Student: A phenylalanine, flanked by a leucine and a tyrosine, marks this site on poly(3-hydroxybutyrate) depolymerase from Rhodocyclales.

The target is: MSDIVITRKHTLGLRKARAAAERVAADLQARFDLVYTWSDSNSLVFDRPGVAGQLALARHEVALTVRLGLFYRPFRAALEDEIHAYFDREFAG

The starting binder, a nanobody, is: QVQLVESGGGLVQAGGSLRLSCAASGNISSIDGVGWYRQTPGSQRELVATIAAKDNIAAGNTNYVDSVKGRFTISGDNAKNTVYLQMSSLKPEDTAVYYCNLLLRLSPTGYLYAYWGQGTQVTVSS

Modelled complex:
């Protein structure tokens, strides 16, 4: 089961949405030492011990799911707030 | 900028004790959490013990996996920005690289950051 589920509409289109997703992923990597890779042209996966997730892009929508291990679970609300702030900035809508 | 220094590993006989340390330096407002993990070759890092706190790591809630309960004690010292794993009654199956994972808030923004130590080897001989 996912601990964080966020879905946002956007009007960027896929090319700009990919660029926005890359900026979010790079920021999360810098702050949380996450490793991310593109699993296909429209999906990013994140993985570190205790944190796993996927960001999926569509032409008009971005969706993020994150599973938290036992260590990170007490911090779910704070982490979710941080992610919403990134999405507010990058996917304006 | 944050740097972590892990120490306290080494070779020890079964039944012995070791104390691992993970000291953080930098512009730290608080240590909000620590997870100690361990890893053997060919396996994923596994959680061993945690503290989750608001802003006082010494008063945080602790949790242990069943395989180490009663033998390991996790703790923290706010004044030293340091967290510890005291390991007692060590068994050969405790042999692994041990990693600290700190969840910190940095000055002046108070934003959360997560940092991993580089790992320290613990080897328990039979």
């Amino acid at each position: 089961m996912s601990d964080i589920v966020i879905t946002r509409k956007h009007t960027l289109g896929l090319r700009k949405a990919r660029a926005a997703a890359e900026r979010v992923a790079a920021d999360l990597q810098a702050r949380f030492d996450l490793v991310y890779t593109w699993s296909d042209s429209n999906s990013l996966v994140f993985d570190r011990p205790g944190v796993a997730g996927q960001l999926a892009l569509a032409r008009h929508e971005v969706a993020l799911t994150v599973r938290l291990g036992l260590f990170y679970r007490p911090f779910r609300a704070a982490l979710e707030d941080e992610i919403h702030a990134y999405f507010d900035r990058e996917f304006a809508g | 900028q944050v740097q972590l220094v892990e120490s306290g590993g080494g070779l020890v006989q079964a039944g012995g004790s070791l104390r691992l340390s993970c000291a953080a330096s930098g512009n730290i407002s608080s240590i909000d959490g620590v997870g100690w993990y361990r890893q053997t070759p060919g396996s994923q890092r596994e959680l061993v013990a945690t503290i989750a706190a608001k802003d006082n790591i010494a008063a945080g809630n602790t949790n242990y996996v069943d395989s180490v309960k009663g033998r390991f004690t996790i703790s923290g010292d706010n004044a030293k920005n340091t967290v510890y794993l005291q390991m007692s009654s060590l068994k050969p199956e405790d042999t692994a690289v041990y990693y600290c994972n700190l969840l910190l808030r940095l000055s002046p923004t108070g934003y959360l950051y997560a940092y991993w130590g580089q790992g320290t080897q613990v080897t328990v001989s039979s």

Numbering runs sequentially along each chain. How should I read the trials?

Tutor: The structures and the shifts in binding are all computed, not measured. Each trial changes the baseline, meaning the best binder so far, and is compared with it.

Student: How does leucine in place of Asp32, in CDR1, alter recognition of the target?

Tutor: Predicted recognition improves, and the change enters the baseline. Both side chains lie against the target's Phe75, but a hydrocarbon probably suits that ring better than a charge does. The binder's Leu112 also reaches the target's Leu79.

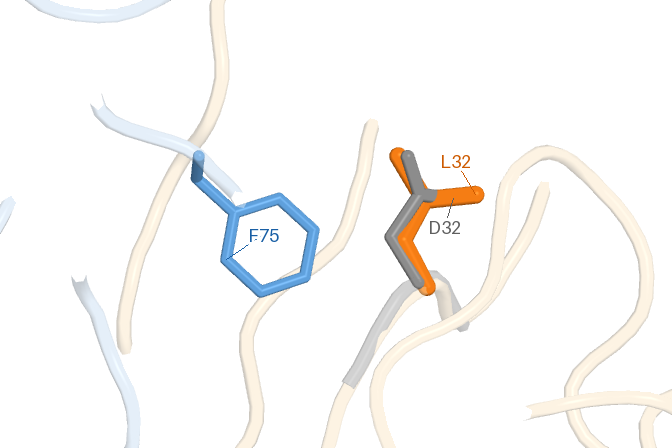
Leucine (new, orange) in place of Asp32 (old, gray), beside Phe75 (target, blue). The close-ups each come from a single predicted structure, whose polar contacts are dashed; the text follows the consensus of the predictions, so the two can differ.

Student: Does binding rise with isoleucine in place of Ala52, in CDR2?

Tutor: No, it is predicted to fall, so alanine stays. Isoleucine keeps alanine's contacts with the target's Pro74 and Phe75 and adds Phe71. That doesn't explain the loss, though the branched side chain may fit awkwardly.

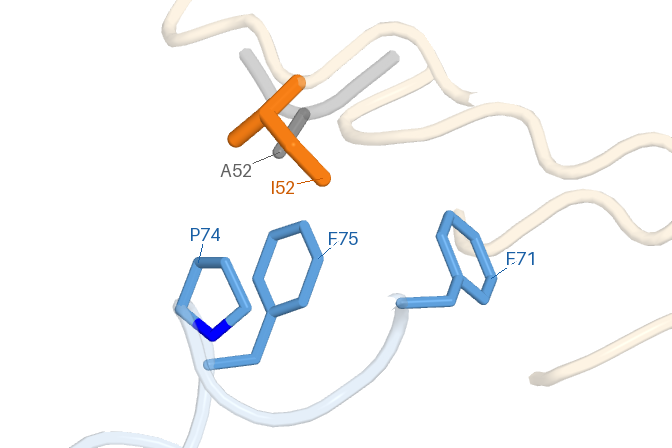
Isoleucine in place of Ala52, with the target's Phe71, Pro74 and Phe75.

Student: What does aspartate in place of Asn101, in CDR3, do to affinity?

Tutor: It raises predicted affinity and is kept. Similar in shape to asparagine, aspartate still touches the target's Phe71 and hydrogen-bonds to its Tyr72. The new negative charge forms a salt bridge with the target's Arg48, the likely source of the gain. The binder's Arg45 also no longer sits near that like charge.

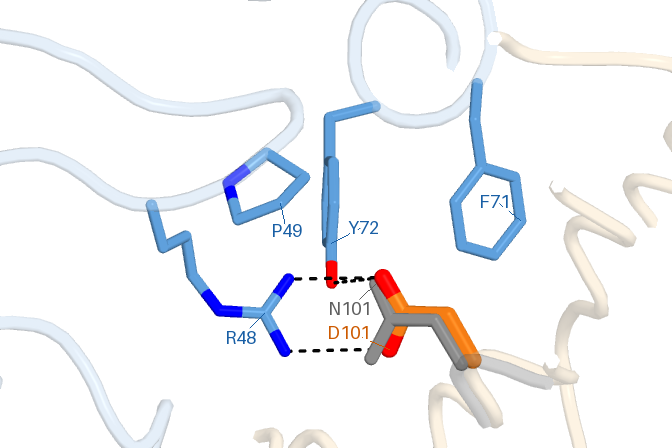
Aspartate in place of Asn101, with the target's Arg48, Phe71 and Tyr72.

Student: Are lysine in place of Val34, in CDR1, and tyrosine in place of Leu112, in CDR3, tolerated?

Tutor: No, predicted affinity drops sharply, and neither is kept. Position 34 only grazes the target's Phe71 either way. Tyrosine retains backbone hydrogen bonds to the target's Arg31 and Glu82, but trades packing against Glu82 for Ala78. Either change could be responsible.

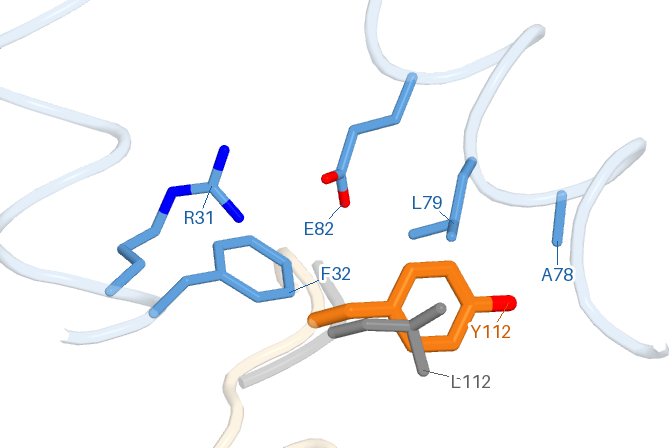
Tyrosine in place of Leu112, with the target's Arg31, Ala78, Leu79 and Glu82.

Student: How does threonine in place of Ala114, in CDR3, affect recognition?

Tutor: Modelled recognition worsens, so alanine remains. Threonine preserves the backbone pairing with the target's Arg31 and the contact with its Phe32, adding a hydrogen bond to its Tyr72. That bond may not repay the cost of accommodating a larger, polar group.

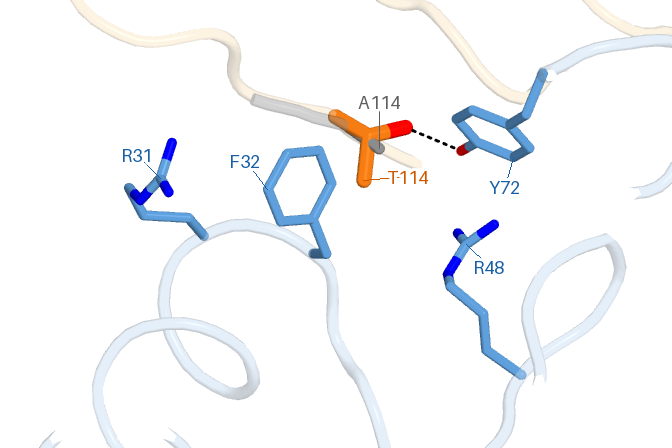
Threonine in place of Ala114, with the target's Arg31, Phe32 and Tyr72.

Student: Does binding rise with glutamine in place of Gly33, in CDR1?

Tutor: No, computed binding falls steeply, and the baseline stands. Glycine hardly meets the target's Phe71 and Phe75, whereas glutamine presses on both and hydrogen-bonds to Phe71's backbone. It may push CDR2 and the framework away, since Ala52 and Leu47 there lose target contacts.

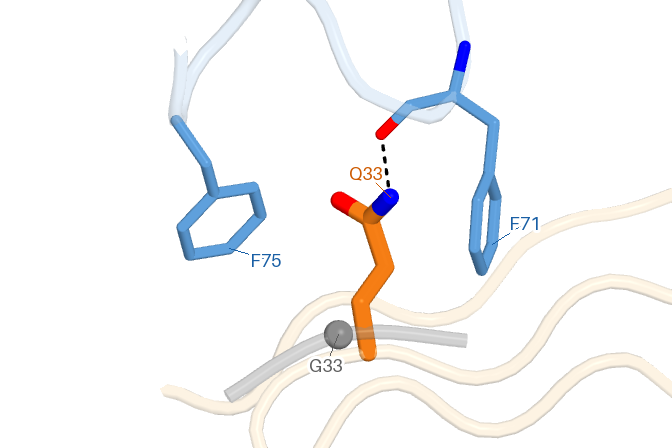
Glutamine in place of Gly33, with the target's Phe71 and Phe75.

Student: What do tryptophan in place of Tyr111 and phenylalanine in place of Ala114, both in CDR3, do to affinity?

Tutor: They greatly lower predicted affinity and are dropped. Tryptophan, like tyrosine, rests on the target's Arg31 and Glu82. Phenylalanine reaches beyond the target's Phe32 to Arg48, Phe71, Tyr72 and Leu79, while the binder's Leu103 loses contact with Tyr72. Crowding is plausible, but neither change is isolated.

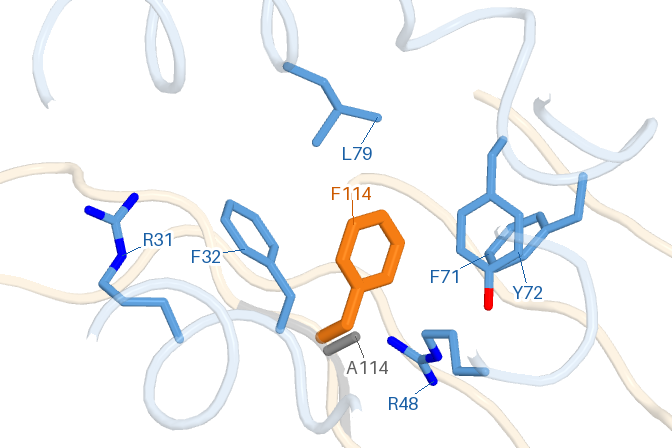
Phenylalanine in place of Ala114, with the target's Phe32, Arg48, Phe71, Tyr72 and Leu79.

Student: Can the binder tolerate asparagine in place of Tyr111 and lysine in place of Leu112?

Tutor: No, expected affinity is far lower, so both are discarded. The old pair lies against the target's Arg31, Leu79 and Glu82, but the variant cannot be placed reliably. Lost nonpolar packing is only a possible explanation.

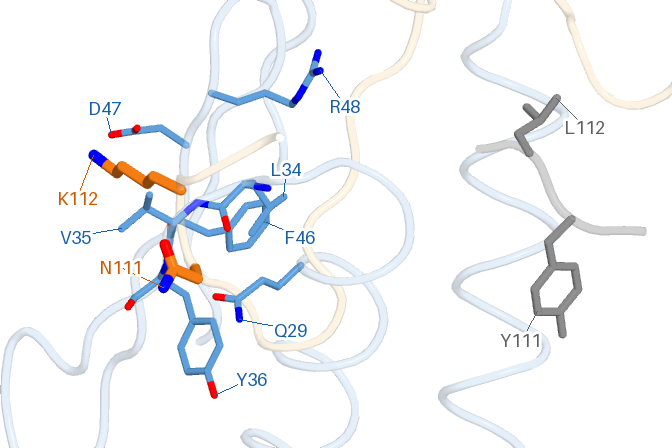
Asparagine in place of Tyr111 and lysine in place of Leu112, overlaid on the baseline's pose, with the target's Tyr36, Phe46 and Arg48.

Student: How does recognition respond to arginine in place of Gly35, in CDR1, and serine in place of Tyr113, in CDR3?

Tutor: It worsens greatly in the prediction, and neither carries forward. Where glycine scarcely touches the target, arginine hydrogen-bonds to its Tyr72 and Pro49 backbone, but brings positive charge near its Arg48. Serine largely gives up tyrosine's contact with the target's Arg31. Repulsion, crowding and lost packing could all contribute.

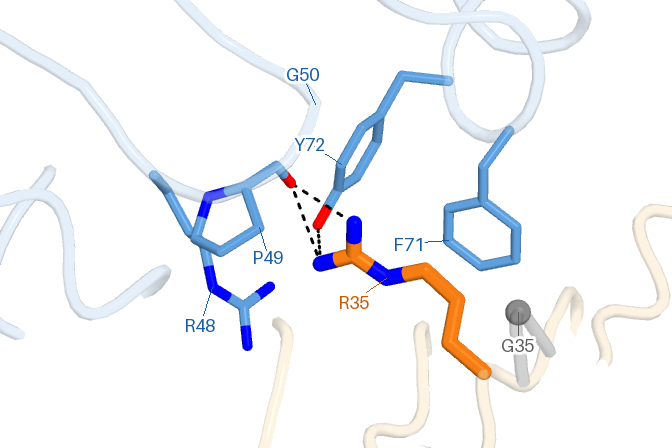
Arginine in place of Gly35, with the target's Arg48, Pro49, Phe71 and Tyr72.

Student: Does binding rise with alanine in place of Gly33 and isoleucine in place of Ala52?

Tutor: No, predicted binding falls, leaving the baseline as it is. Both new side chains meet the target's Phe71 and Phe75, while contacts with its Pro74 and Leu70 are lost. Isoleucine alone is already unfavorable, so alanine's share is unclear.

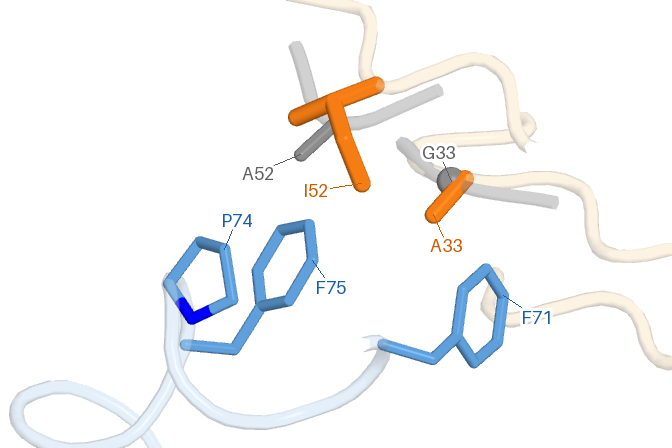
Alanine in place of Gly33 and isoleucine in place of Ala52, with the target's Phe71, Pro74 and Phe75.

Student: What do tyrosine in place of Val34 and phenylalanine in place of Tyr111 do to affinity?

Tutor: Nothing meaningful: predicted affinity holds steady, and neither is adopted. Position 34 still only brushes the target's Phe71. Phenylalanine maintains contact with the target's Arg31 and Glu82 and adds Tyr86, suggesting that the ring can serve without its hydroxyl.

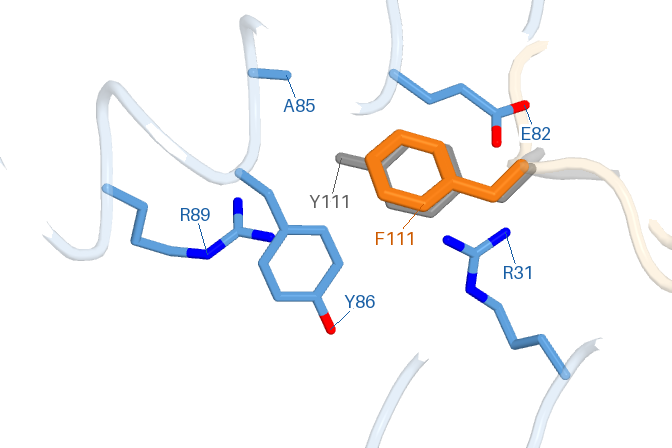
Phenylalanine in place of Tyr111, with the target's Arg31, Glu82 and Tyr86.

Student: Are glutamate in place of Asp55, in CDR2, and methionine in place of Leu112 tolerated?

Tutor: Yes, predicted affinity even improves, and both join the baseline. Flexible methionine keeps leucine's backbone bonds and its packing against the target's Leu79 and Glu82, and extends to Phe75 and Ala78. Position 55 has no lasting target contact either way, so methionine seems the likelier contributor, though it isn't tested alone.

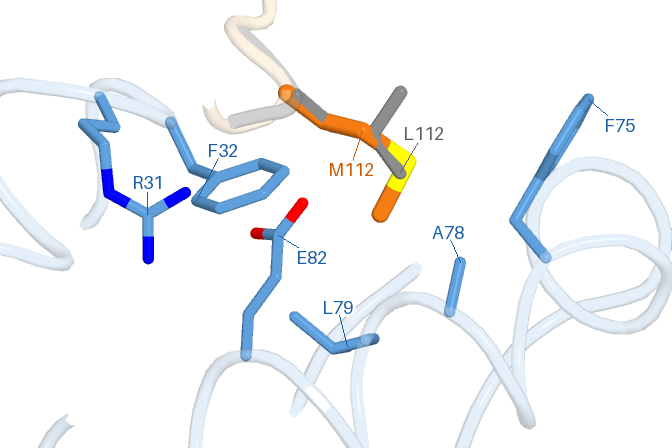
Methionine in place of Leu112, with the target's Phe75, Ala78, Leu79 and Glu82.

Student: How does glycine in place of Ala114 alter recognition?

Tutor: Predicted recognition becomes much worse, so alanine is retained. The backbone bond to the target's Arg31 survives, but the contact with its Phe32 disappears with the methyl group. Glycine probably leaves a gap and may loosen the loop.

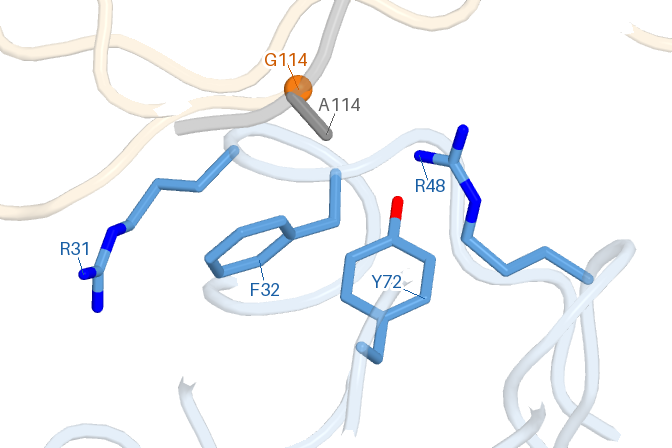
Glycine in place of Ala114, with the target's Arg31 and Phe32.

Student: Does binding rise with asparagine in place of Leu103, in CDR3, and tryptophan in place of Tyr111?

Tutor: No, modelled binding falls a long way, and both are rejected. In the baseline, Leu103 nestles against the target's Phe71, Tyr72 and Phe75, and Tyr111 hydrogen-bonds to the target's Arg89. A polar amide probably suits those rings poorly, but without a dependable structure the cause stays open.

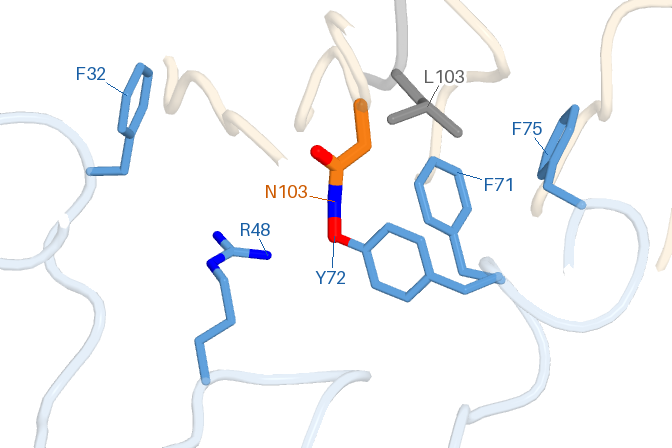
Asparagine in place of Leu103, with the target's Phe71, Tyr72 and Phe75.

Student: What does proline in place of Gly33 do to affinity?

Tutor: It lowers expected affinity severely, so glycine stays. No trustworthy arrangement of the complex emerges. Proline adds bulk and restricts the backbone, and either could disturb the fit beside the target's Phe71 and Phe75.

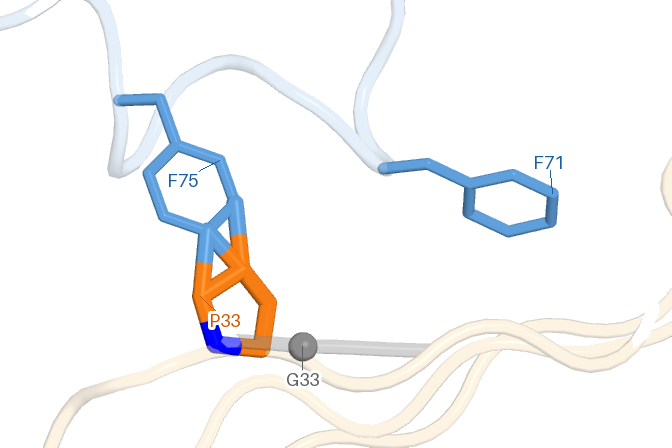
Proline in place of Gly33, with the target's Phe71 and Phe75.

Student: Is methionine in place of Asp101 tolerated?

Tutor: No, much predicted affinity is lost, and aspartate remains. Methionine touches the target's Tyr72 and Phe75, but forms neither the salt bridge to its Arg48 nor the hydrogen bond to Tyr72. The binder shifts, its Tyr37 and Arg45 moving from the target's Pro49 to Phe71, which suggests that those polar links set its orientation.

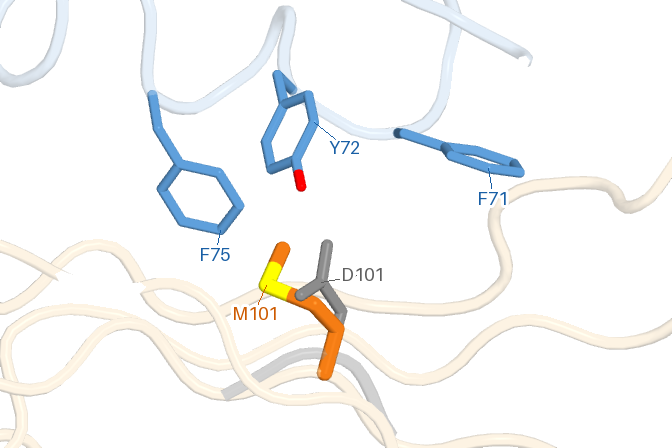
Methionine in place of Asp101, with the old binder overlaid on the new pose beside the target's Phe71, Tyr72 and Phe75.

Student: How do alanine in place of Gly110 and tryptophan in place of Tyr113, both in CDR3, affect recognition?

Tutor: Computed recognition worsens greatly, and neither is kept. In the baseline, Gly110 just skims the target's Glu82, and Tyr113 rests on the target's Arg31. Alanine might constrain the loop, or the larger ring might not fit, but the variant's position on the target is too uncertain to tell.

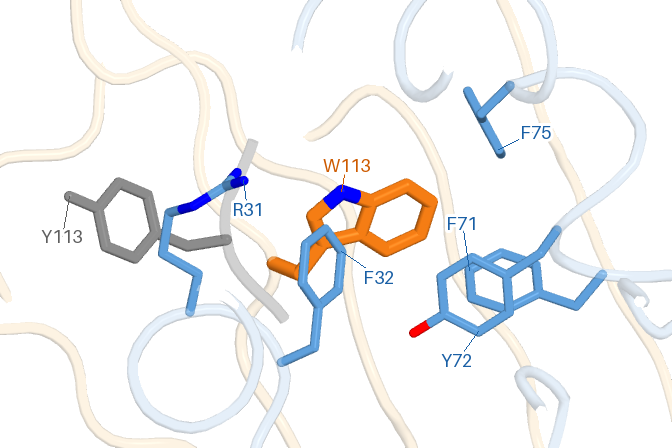
Tryptophan in place of Tyr113, overlaid on the baseline's pose, with the target's Arg31, Phe32, Phe71, Tyr72 and Phe75.

Student: Does binding rise with tyrosine in place of Ala114?

Tutor: No, predicted binding falls sharply, and the baseline holds. Tyrosine keeps alanine's contacts, reaches the target's Phe71 and Tyr72, and hydrogen-bonds to its Arg48. Meanwhile the binder's Asp101 loses its salt bridge and hydrogen bond, so the ring appears to displace more valuable interactions.

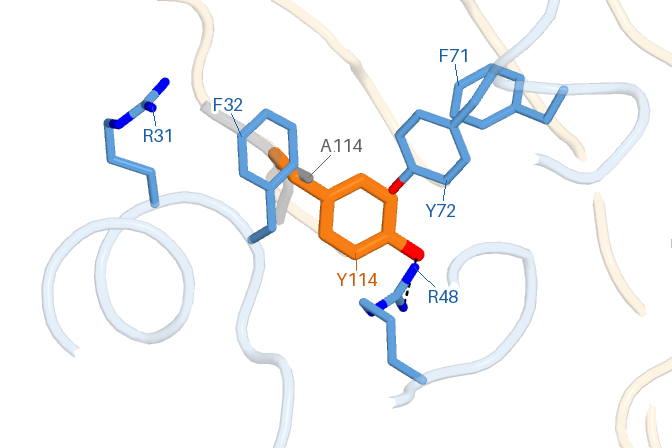
Tyrosine in place of Ala114, with the target's Arg31, Phe32, Arg48, Phe71 and Tyr72.

Student: Which design is best overall?

Tutor: The one carrying Leu32, Glu55, Asp101 and Met112. It has a confidently modelled interface and is predicted to bind far better than the start.

Its sequence is: QVQLVESGGGLVQAGGSLRLSCAASGNISSILGVGWYRQTPGSQRELVATIAAKENIAAGNTNYVDSVKGRFTISGDNAKNTVYLQMSSLKPEDTAVYYCDLLLRLSPTGYMYAYWGQGTQVTVSS

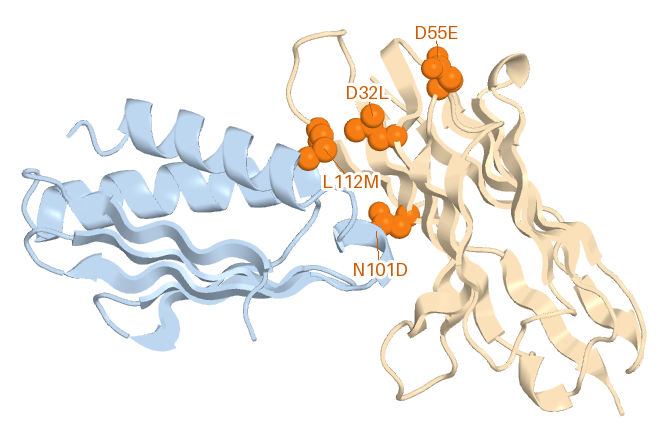
The whole final complex, with the target pale blue, the binder pale orange and the changed side chains as orange spheres.

Student: What does this target want from a binder?

Tutor: The predictions favor nonpolar cover for the target's Phe71, Tyr72 and Phe75, supplied by the binder's Leu32, Leu103 and probably Met112. They favor aspartate at binder position 101, linking to the target's Arg48 and Tyr72. Further along CDR3, the preferred design has aromatic rings at 111 and 113 against the target's Arg31, with backbone hydrogen bonds from 112 and 114.

Elsewhere on the binder they favor small residues: glycine at 33, alanine at 52, and alanine at 114, where both smaller and larger replacements fare worse. Avoid bulk at those positions, and probably positive charge near the target's Arg48. Added contacts often come with weaker predicted binding when they displace existing ones.